The target is the CRISPR type III-B/RAMP module-associated protein Cmr5.

Target sequence: MAQTLEQQRAQDAWDKCATYSKEQVNIAKSLPALIMNSGLMQVLAFAHQKKGNHENVAEQLRAWLSNRFPHVLPSSDFAAFMEALMKLEHAQDYQAINAEAFAWLKWLRQLAAARKGGE

Starting minibinder sequence: SETDEERERRMKRELEDDIQGVPDLSKLLRDAIERGDPEDAETILRQLIANFRRLVRDFEEFVRFIRRRQ

In silico complex, binder last:
């Protein structure tokens, strides 16, 4: 792939939100605020507990982060992903993962709204 | 170290993110209420309250910064 990182983020978000329901759009648009308020780990745990649309969107975020940081996040499976986050020893890895989450979610929220028409 | 112009741009971006959180979380709250899910609604309402607290704090910091430069 000859795309820039920004192009890769946008392409992945575009493809994943193609079939979003109204509720999935609203969840995706809310994720940045939820993460800012409660942190990435708590938001992923909440979404997993809620199942359904919350987990669907959260799994897509986990999948993107695993793709970007395969050496520290080798699996997008909830349990494996959470254990990997808990075992991070370097603040810079956690900071990079969080920054990437916000960068990808910036595209996801914009493109999800645009494709669905913001119902 | 950050220049004054860089700091101002960062503070404006933070405010914009805080402001955008209000309608986003409000829609999520409305969805939970319509679904009849009081536990989810309570959680989202607490998140909305946290978002307002962050907005107030960031706004006050921004105003102090702008006033010092005037």
């Amino acid at each position: 792939m000859a795309q820039t990182l920004e192009q890769q983020r946008a392409q992945d978000a575009w493809d994943k939100c193609a079939t979003y329901s109204k509720e999935q759009v609203n969840i995706a648009k809310s994720l940045p605020a939820l993460i800012m308020n409660s942190g990435l780990m708590q938001v992923l745990a909440f979404a997993h507990q809620k199942k359904g649309n919350h987990e669907n969107v959260a799994e897509q975020l986990r999948a993107w982060l695993s793709n970007r940081f395969p050496h520290v996040l080798p699996s997008s499976d909830f349990a494996a992903f959470m254990e990997a986050l808990m075992k991070l020893e370097h603040a810079q890895d956690y900071q990079a993962i969080n920054a990437e989450a916000f960068a990808w979610l910036k595209w996801l929220r914009q493109l999800a709204a645009a494709r669905k028409g913001g119902e | 170290s950050e220049t004054d112009e860089e700091r101002e741009r960062r503070m404006k971006r933070e405010l914009e993110d805080d402001i955008q959180g209000v309608p986003d979380l409000s829609k999520l709250l409305r969805d939970a209420i319509e679904r009849g899910d009081p536990e989810d609604a309570e959680t989202i309402l607490r998140q909305l309250i946290a978002n307002f607290r962050r907005l107030v704090r960031d706004f006050e910091e921004f105003v102090r910064f702008i006033r010092r430069r005037q």

None of these binders was made or assayed; every structure and every effect on binding is a prediction.

## Variant 1: D31H

What happens when histidine replaces D31 in the binder's first helix?

The result is a predicted loss. The aspartate hydrogen-bonds to target N26, whereas the histidine variant cannot be placed reliably on the target. A bulkier, mostly neutral ring may be a poor substitute for a compact hydrogen-bond acceptor. The starting design remains the parent, the best design so far and the basis for the next mutation.

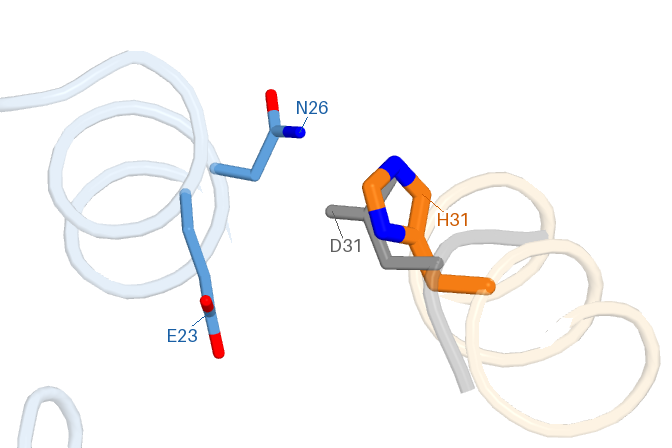
D31H beside target E23 and N26, with the old side chain in gray, the new one in orange and target residues in blue. Here and below, any dashes link polar atoms that lie close in one sampled model; the description keeps to bonds found in a majority of the models.

## Variant 2: R54E

How does reversing the charge at position 54, in the binder's second helix, affect the complex?

The modelled interface deteriorates. Arginine lies against target M36 and hydrogen-bonds to its backbone and to target N37; with glutamate, no dependable binding arrangement emerges. Glutamate is shorter and cannot donate those bonds, which probably explains the loss. R54 stays.

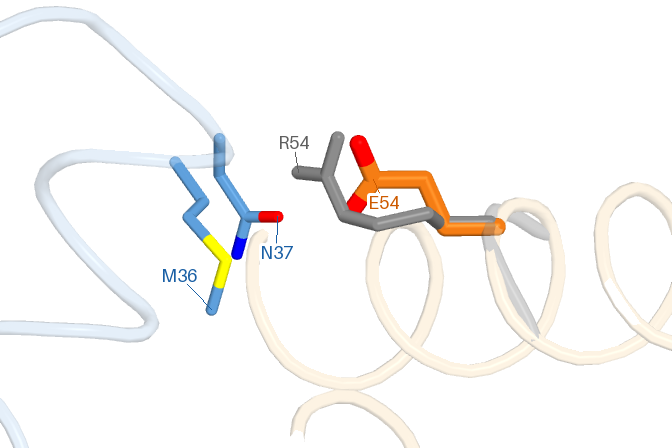
R54E, overlaid on the parent's pose, with target M36 and N37.

## Variant 3: I44F

What does an aromatic ring do in place of I44 in the binder's second helix?

It brings a large predicted gain. Isoleucine has no consistent contact with the target, but phenylalanine reaches target F46, and burying the two rings against each other is the likely benefit.

Elsewhere, binder K27 settles against target N26 and is no longer close to the like charge of target K29. Binder R35 loses its salt bridge to target E23, and binder D40 its packing against target K50. The I44F variant becomes the parent.

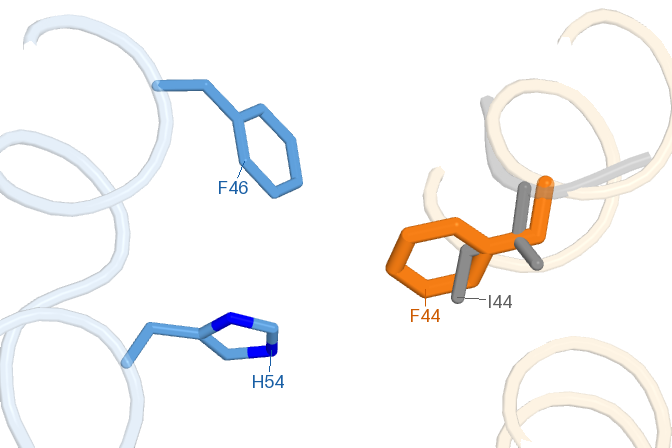
I44F with target F46 and H54.

## Variant 4: F44M

How does flexible methionine compare with phenylalanine at binder position 44?

F44M gives a predicted loss. Methionine still touches target F46, and the contacts from binder R35 to target E23 and binder D40 to target K50 return without making up the difference. A flat, rigid ring seems to suit this patch better than an aliphatic chain. The parent keeps F44.

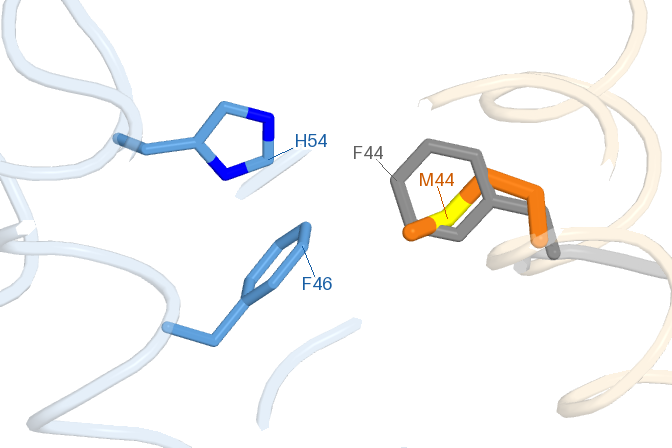
F44M with target F46 and H54.

## Variant 5: L25D

What follows from exchanging L25 in the binder's first helix for aspartate?

The modelled interface deteriorates sharply. Leucine rests on target A33 and L34, while the aspartate variant has no trustworthy position on the target. Both partners are nonpolar, so a carboxylate would probably have to shed its water with little in return. L25 is retained.

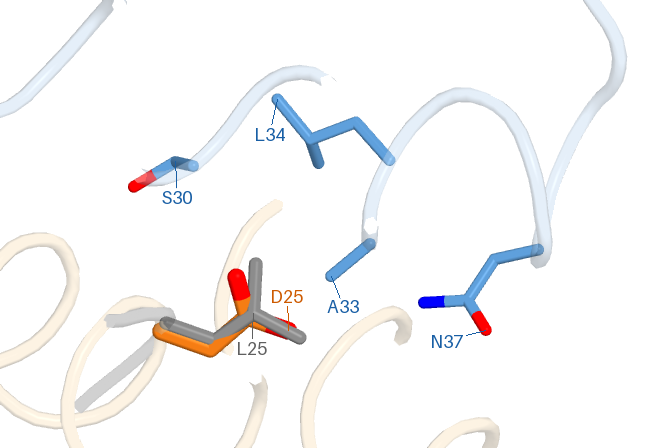
L25D, overlaid on the parent's pose, with target S30, A33, L34 and N37.

## Variant 6: N51D

Aspartate has nearly the shape of asparagine, so how much does N51D in the binder's second helix matter?

It causes a large predicted loss. Asparagine only grazes target A33 and N37, yet with aspartate the placement of the whole binder becomes uncertain. Such faint contacts do not explain the size of the effect, though a negative charge beside this uncharged surface may be costly to bury. The mutation is dropped.

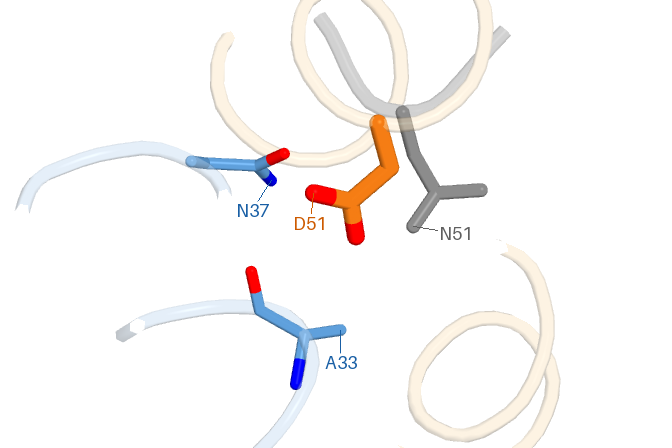
N51D, overlaid on the parent's pose, with target A33 and N37.

## Variant 7: Q20E

What does an amide-to-acid change do at Q20, in the binder's first helix?

The predicted loss is large. Glutamine hardly reaches target R109, whereas glutamate forms a salt bridge with it; meanwhile, binder L28 loses contact with target N26. The new attraction might draw the helix out of its better seating, but the contacts do not settle the cause. An added salt bridge need not improve an interface, and Q20 stays.

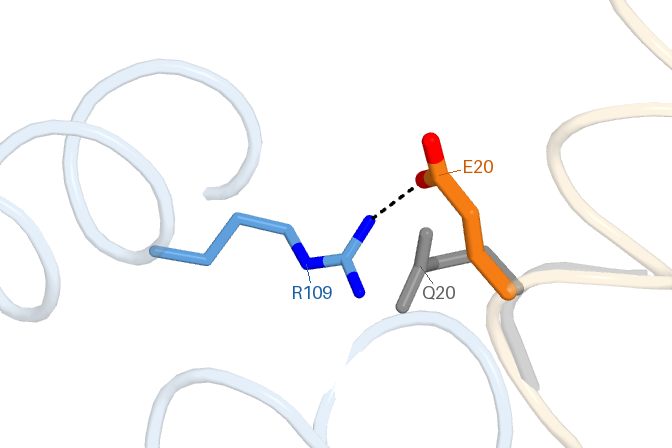
Q20E with target R109.

## Variant 8: K27Q

What is the effect of removing the positive charge at position 27 in the binder's first helix?

The modelled interface improves. Lysine and glutamine both lie against target N26, so the contacts alone give no reason. Target K29 was close to this lysine in the starting design, and a slender, neutral side chain may relieve some lingering repulsion while preserving the fit. K27Q joins I44F in the parent.

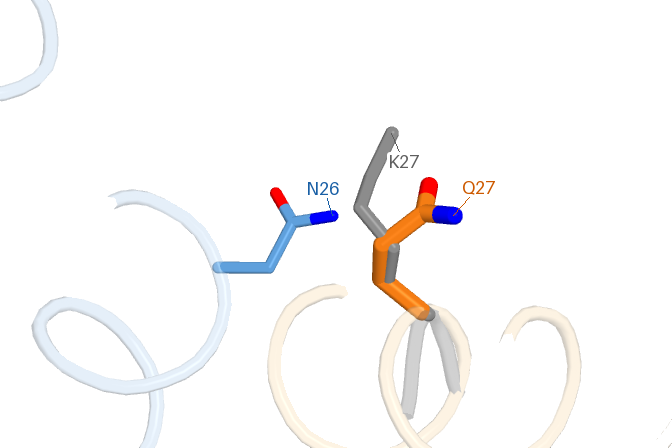
K27Q with target N26.

## Variant 9: F52I

Does it matter if F52 in the binder's second helix trades its ring for a branched chain?

The prediction is essentially unchanged. Neither phenylalanine nor isoleucine makes lasting contact with the target, and both are hydrophobic, so either may serve the binder's own structure. The parent keeps F52.

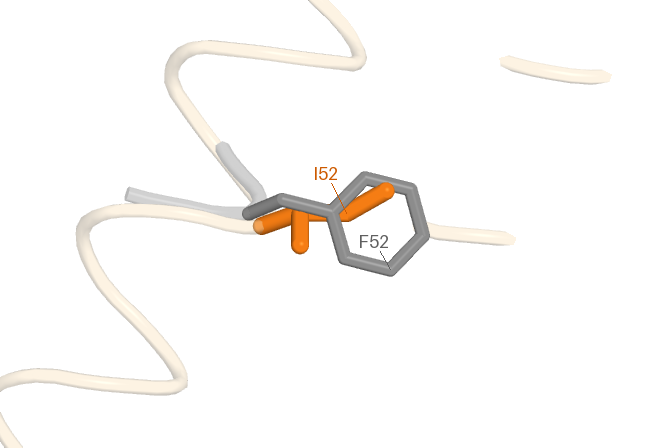
F52I, with no target residue near enough to be drawn.

## Variant 10: Q47F

How does the binder fare with phenylalanine in place of Q47 in its second helix?

It suffers a large predicted loss. Glutamine packs against target L34 and hydrogen-bonds through its side chain to target N37 and S38. Phenylalanine preserves the packing and a backbone hydrogen bond with N37, but its ring cannot make the side-chain bonds. It probably covers polar groups without satisfying them, and Q47 is kept.

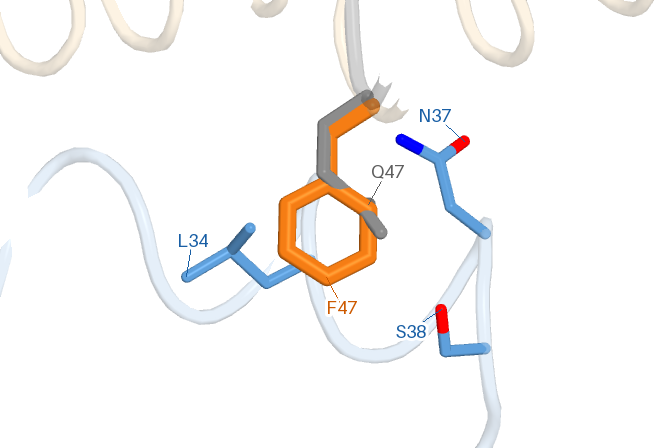
Q47F with target L34, N37 and S38.

## Variant 11: N51Q

What if binder position 51 keeps its neutral amide but grows by one carbon?

The modelled interface holds about level. Where asparagine only brushes target A33 and N37, glutamine hydrogen-bonds to N37. Binder R54 also regains a bond to the backbone of target M36, while binder D17 loses its contact with that methionine. These changes may offset one another. Either neutral amide appears acceptable, and N51 stays.

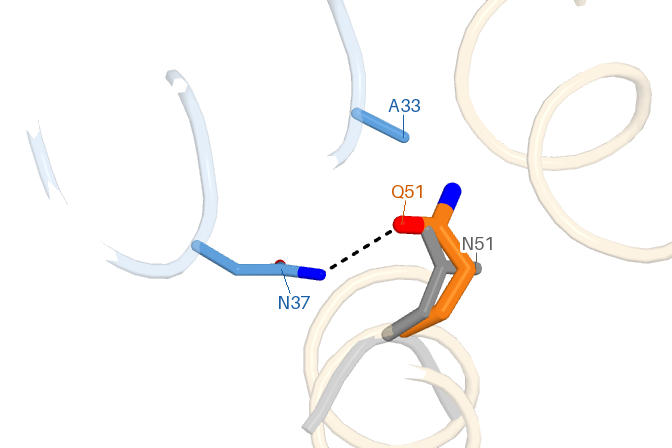
N51Q with target A33 and N37.

## Variant 12: R35N

What comes of replacing R35 in the binder's first helix with short, neutral asparagine?

There is no appreciable predicted change. In this parent, arginine has only a glancing contact with target E23, and asparagine has no steady partner on the target. Binder D17 again slips off target M36. Neither contact seems to contribute much, and the parent is unchanged.

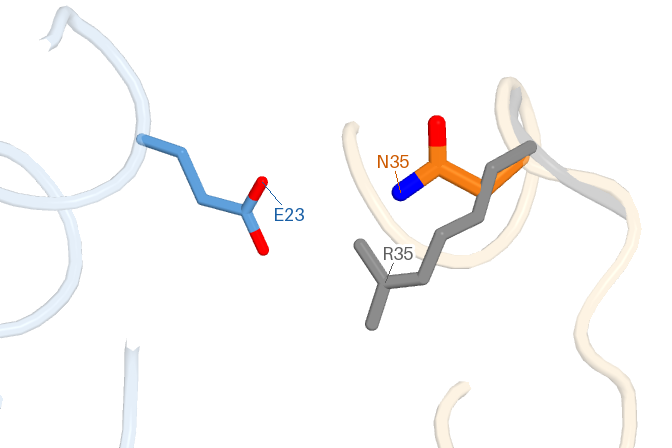
R35N with target E23.

## Variant 13: L28F

How does a larger hydrophobic residue perform at L28 in the binder's first helix?

The modelled interface deteriorates severely. Leucine nestles among target N26, I27 and S30, whereas the phenylalanine variant yields no convincing bound arrangement. The space along this target helix probably fits leucine too closely to admit a broad, rigid ring. L28 remains.

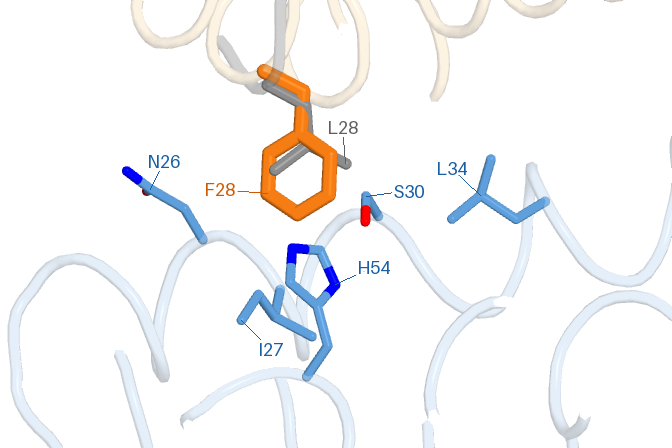
L28F with target N26, I27, S30, L34 and H54.

## Variant 14: Q47N

What happens if binder position 47 keeps its amide on a shorter side chain?

A predicted loss follows. Asparagine maintains the packing against target L34 and the hydrogen bonding with target N37, but the bond to target S38 disappears. Together with the larger loss for phenylalanine, this suggests that the site needs both the polarity and the reach of glutamine. The parent retains Q47.

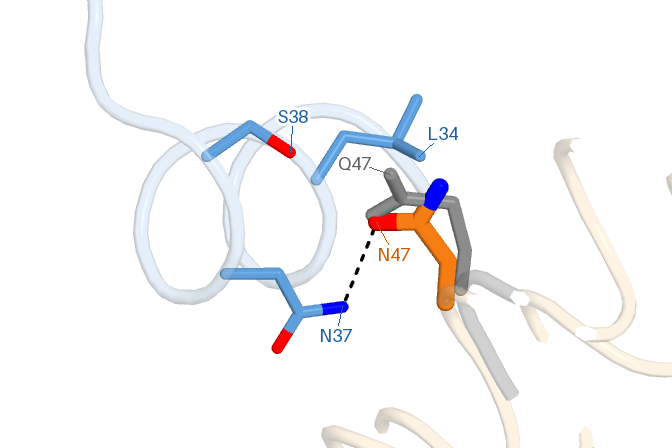
Q47N with target L34, N37 and S38.

## Variant 15: L48V

What does trimming L48 to valine do in the binder's second helix?

It produces a predicted gain. Neither residue is in steady contact with the target, and the only change at the interface is that binder D17 leaves target M36, so the contacts do not explain the result. A smaller side chain might adjust how the binder's helices sit together. L48V is carried forward with I44F and K27Q.

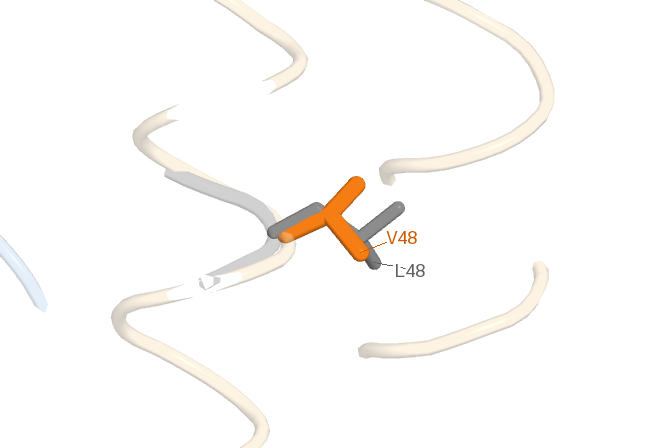
L48V, with no target residue near enough to be drawn.

## Variant 16: R54M

Can methionine, long but uncharged, stand in for binder R54?

No, the predicted loss is large. In this parent, arginine lies against target M36 and hydrogen-bonds to target N37. Methionine keeps the packing but loses the bond, which suggests that arginine's polar tip matters in addition to its hydrocarbon stem. R54 is retained.

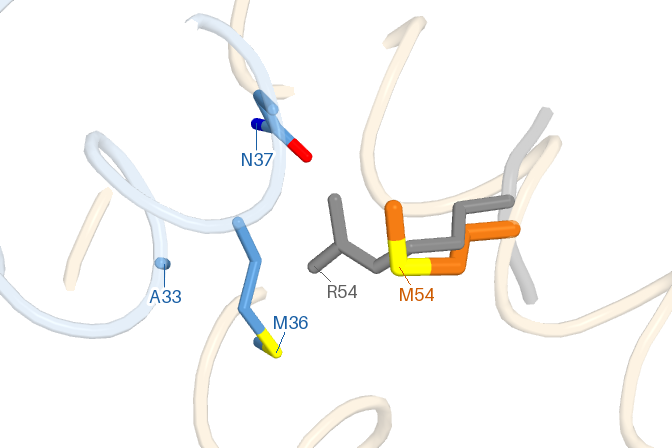
R54M with target A33, M36 and N37.

## Variant 17: F44Y

What is the effect of adding a hydroxyl to the ring of binder F44?

The modelled interface deteriorates. Tyrosine meets target F46 as phenylalanine does and adds a hydrogen bond to target H54. That bond may not repay the cost of taking the hydroxyl out of water, or the ring may have to sit less comfortably to make it. F44 stays.

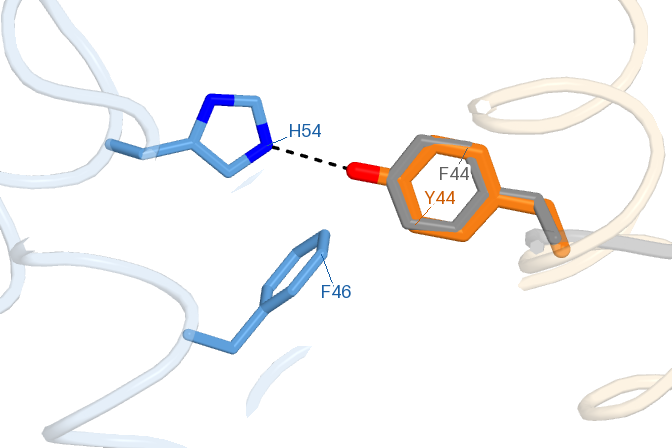
F44Y with target F46 and H54.

## Variant 18: Q27Y

How does tyrosine, another neutral polar residue, compare with glutamine at binder position 27?

Q27Y brings a large predicted loss. Tyrosine still touches target N26, but binder D24 loses its backbone hydrogen bond with target S30, and binder L28 comes away from target N26 and I27. The bulky ring appears to pry its neighbors off the target. The parent keeps Q27.

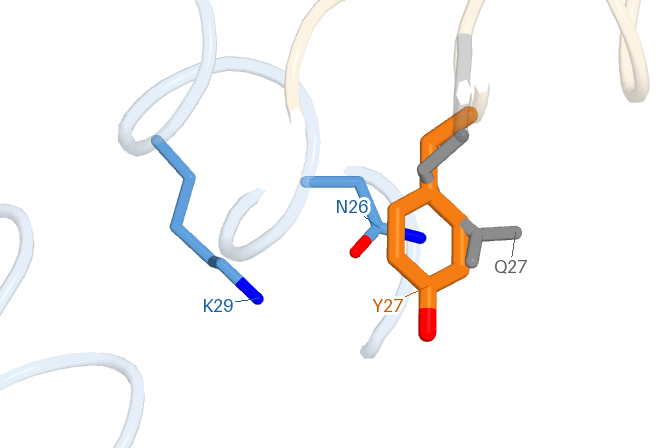
Q27Y with target N26 and K29.

## Variant 19: R54H

What happens when histidine, which can also donate hydrogen bonds, replaces binder R54?

The outcome is a predicted loss. Histidine preserves the contact with target M36 but not the hydrogen bond to target N37, probably because it is too short. Like glutamate and methionine, it lacks arginine's combination of reach and a donor tip. The mutation is not kept.

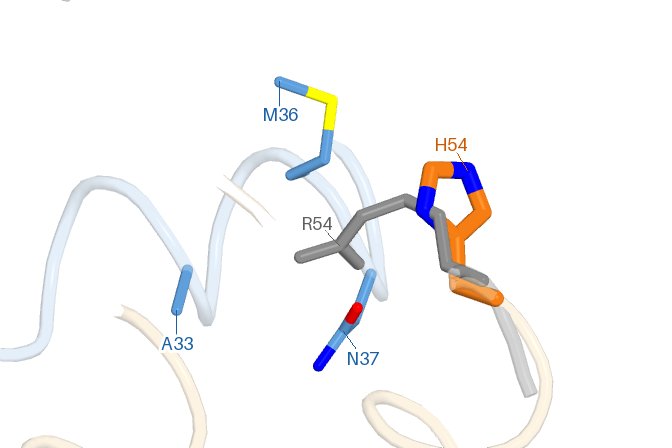
Binder mutation R54H with target A33, M36 and N37.

## The best design

The best design is K27Q+I44F+L48V, which shows a large predicted gain over the start and has a confidently modelled interface.

Final sequence: SETDEERERRMKRELEDDIQGVPDLSQLLRDAIERGDPEDAETFLRQVIANFRRLVRDFEEFVRFIRRRQ

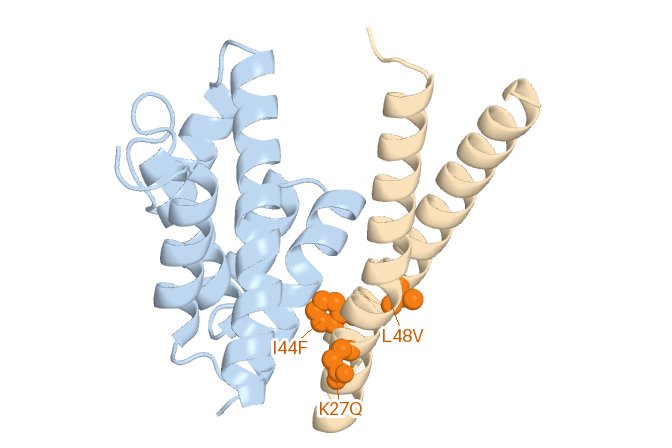
The whole final complex, with the target in pale blue, the binder in pale orange and the side chains changed by K27Q+I44F+L48V as orange spheres.

## What Cmr5 wants from a binder

The predictions favor closely fitted hydrophobic side chains at three binder positions: L25 against target A33 and L34, L28 among target N26, I27 and S30, and F44 against target F46, which binder T43 also touches. At position 44, phenylalanine is preferred to isoleucine, methionine and tyrosine.

Around these, they favor polar groups of suitable length. Binder Q47 reaches both target N37 and S38, binder R54 spans target M36 and N37, and binder D31 accepts a hydrogen bond from target N26. Binder position 27 does best with slender, neutral glutamine. The final model also has salt bridges from binder D24 to target R109 and binder D40 to target K50, though no variant tests them directly. Away from the interface, valine is favored over leucine at binder position 48, while the changes tried at 35 and 52 make little difference.

The predictions disfavor acids at binder positions 20, 25, 51 and 54, bulky rings at 27, 28, 31 and 47, and replacements that give up the hydrogen bonds of Q47 or R54. An extra salt bridge or hydrogen bond is no guarantee of a predicted gain, so each should be judged together with the fit around it.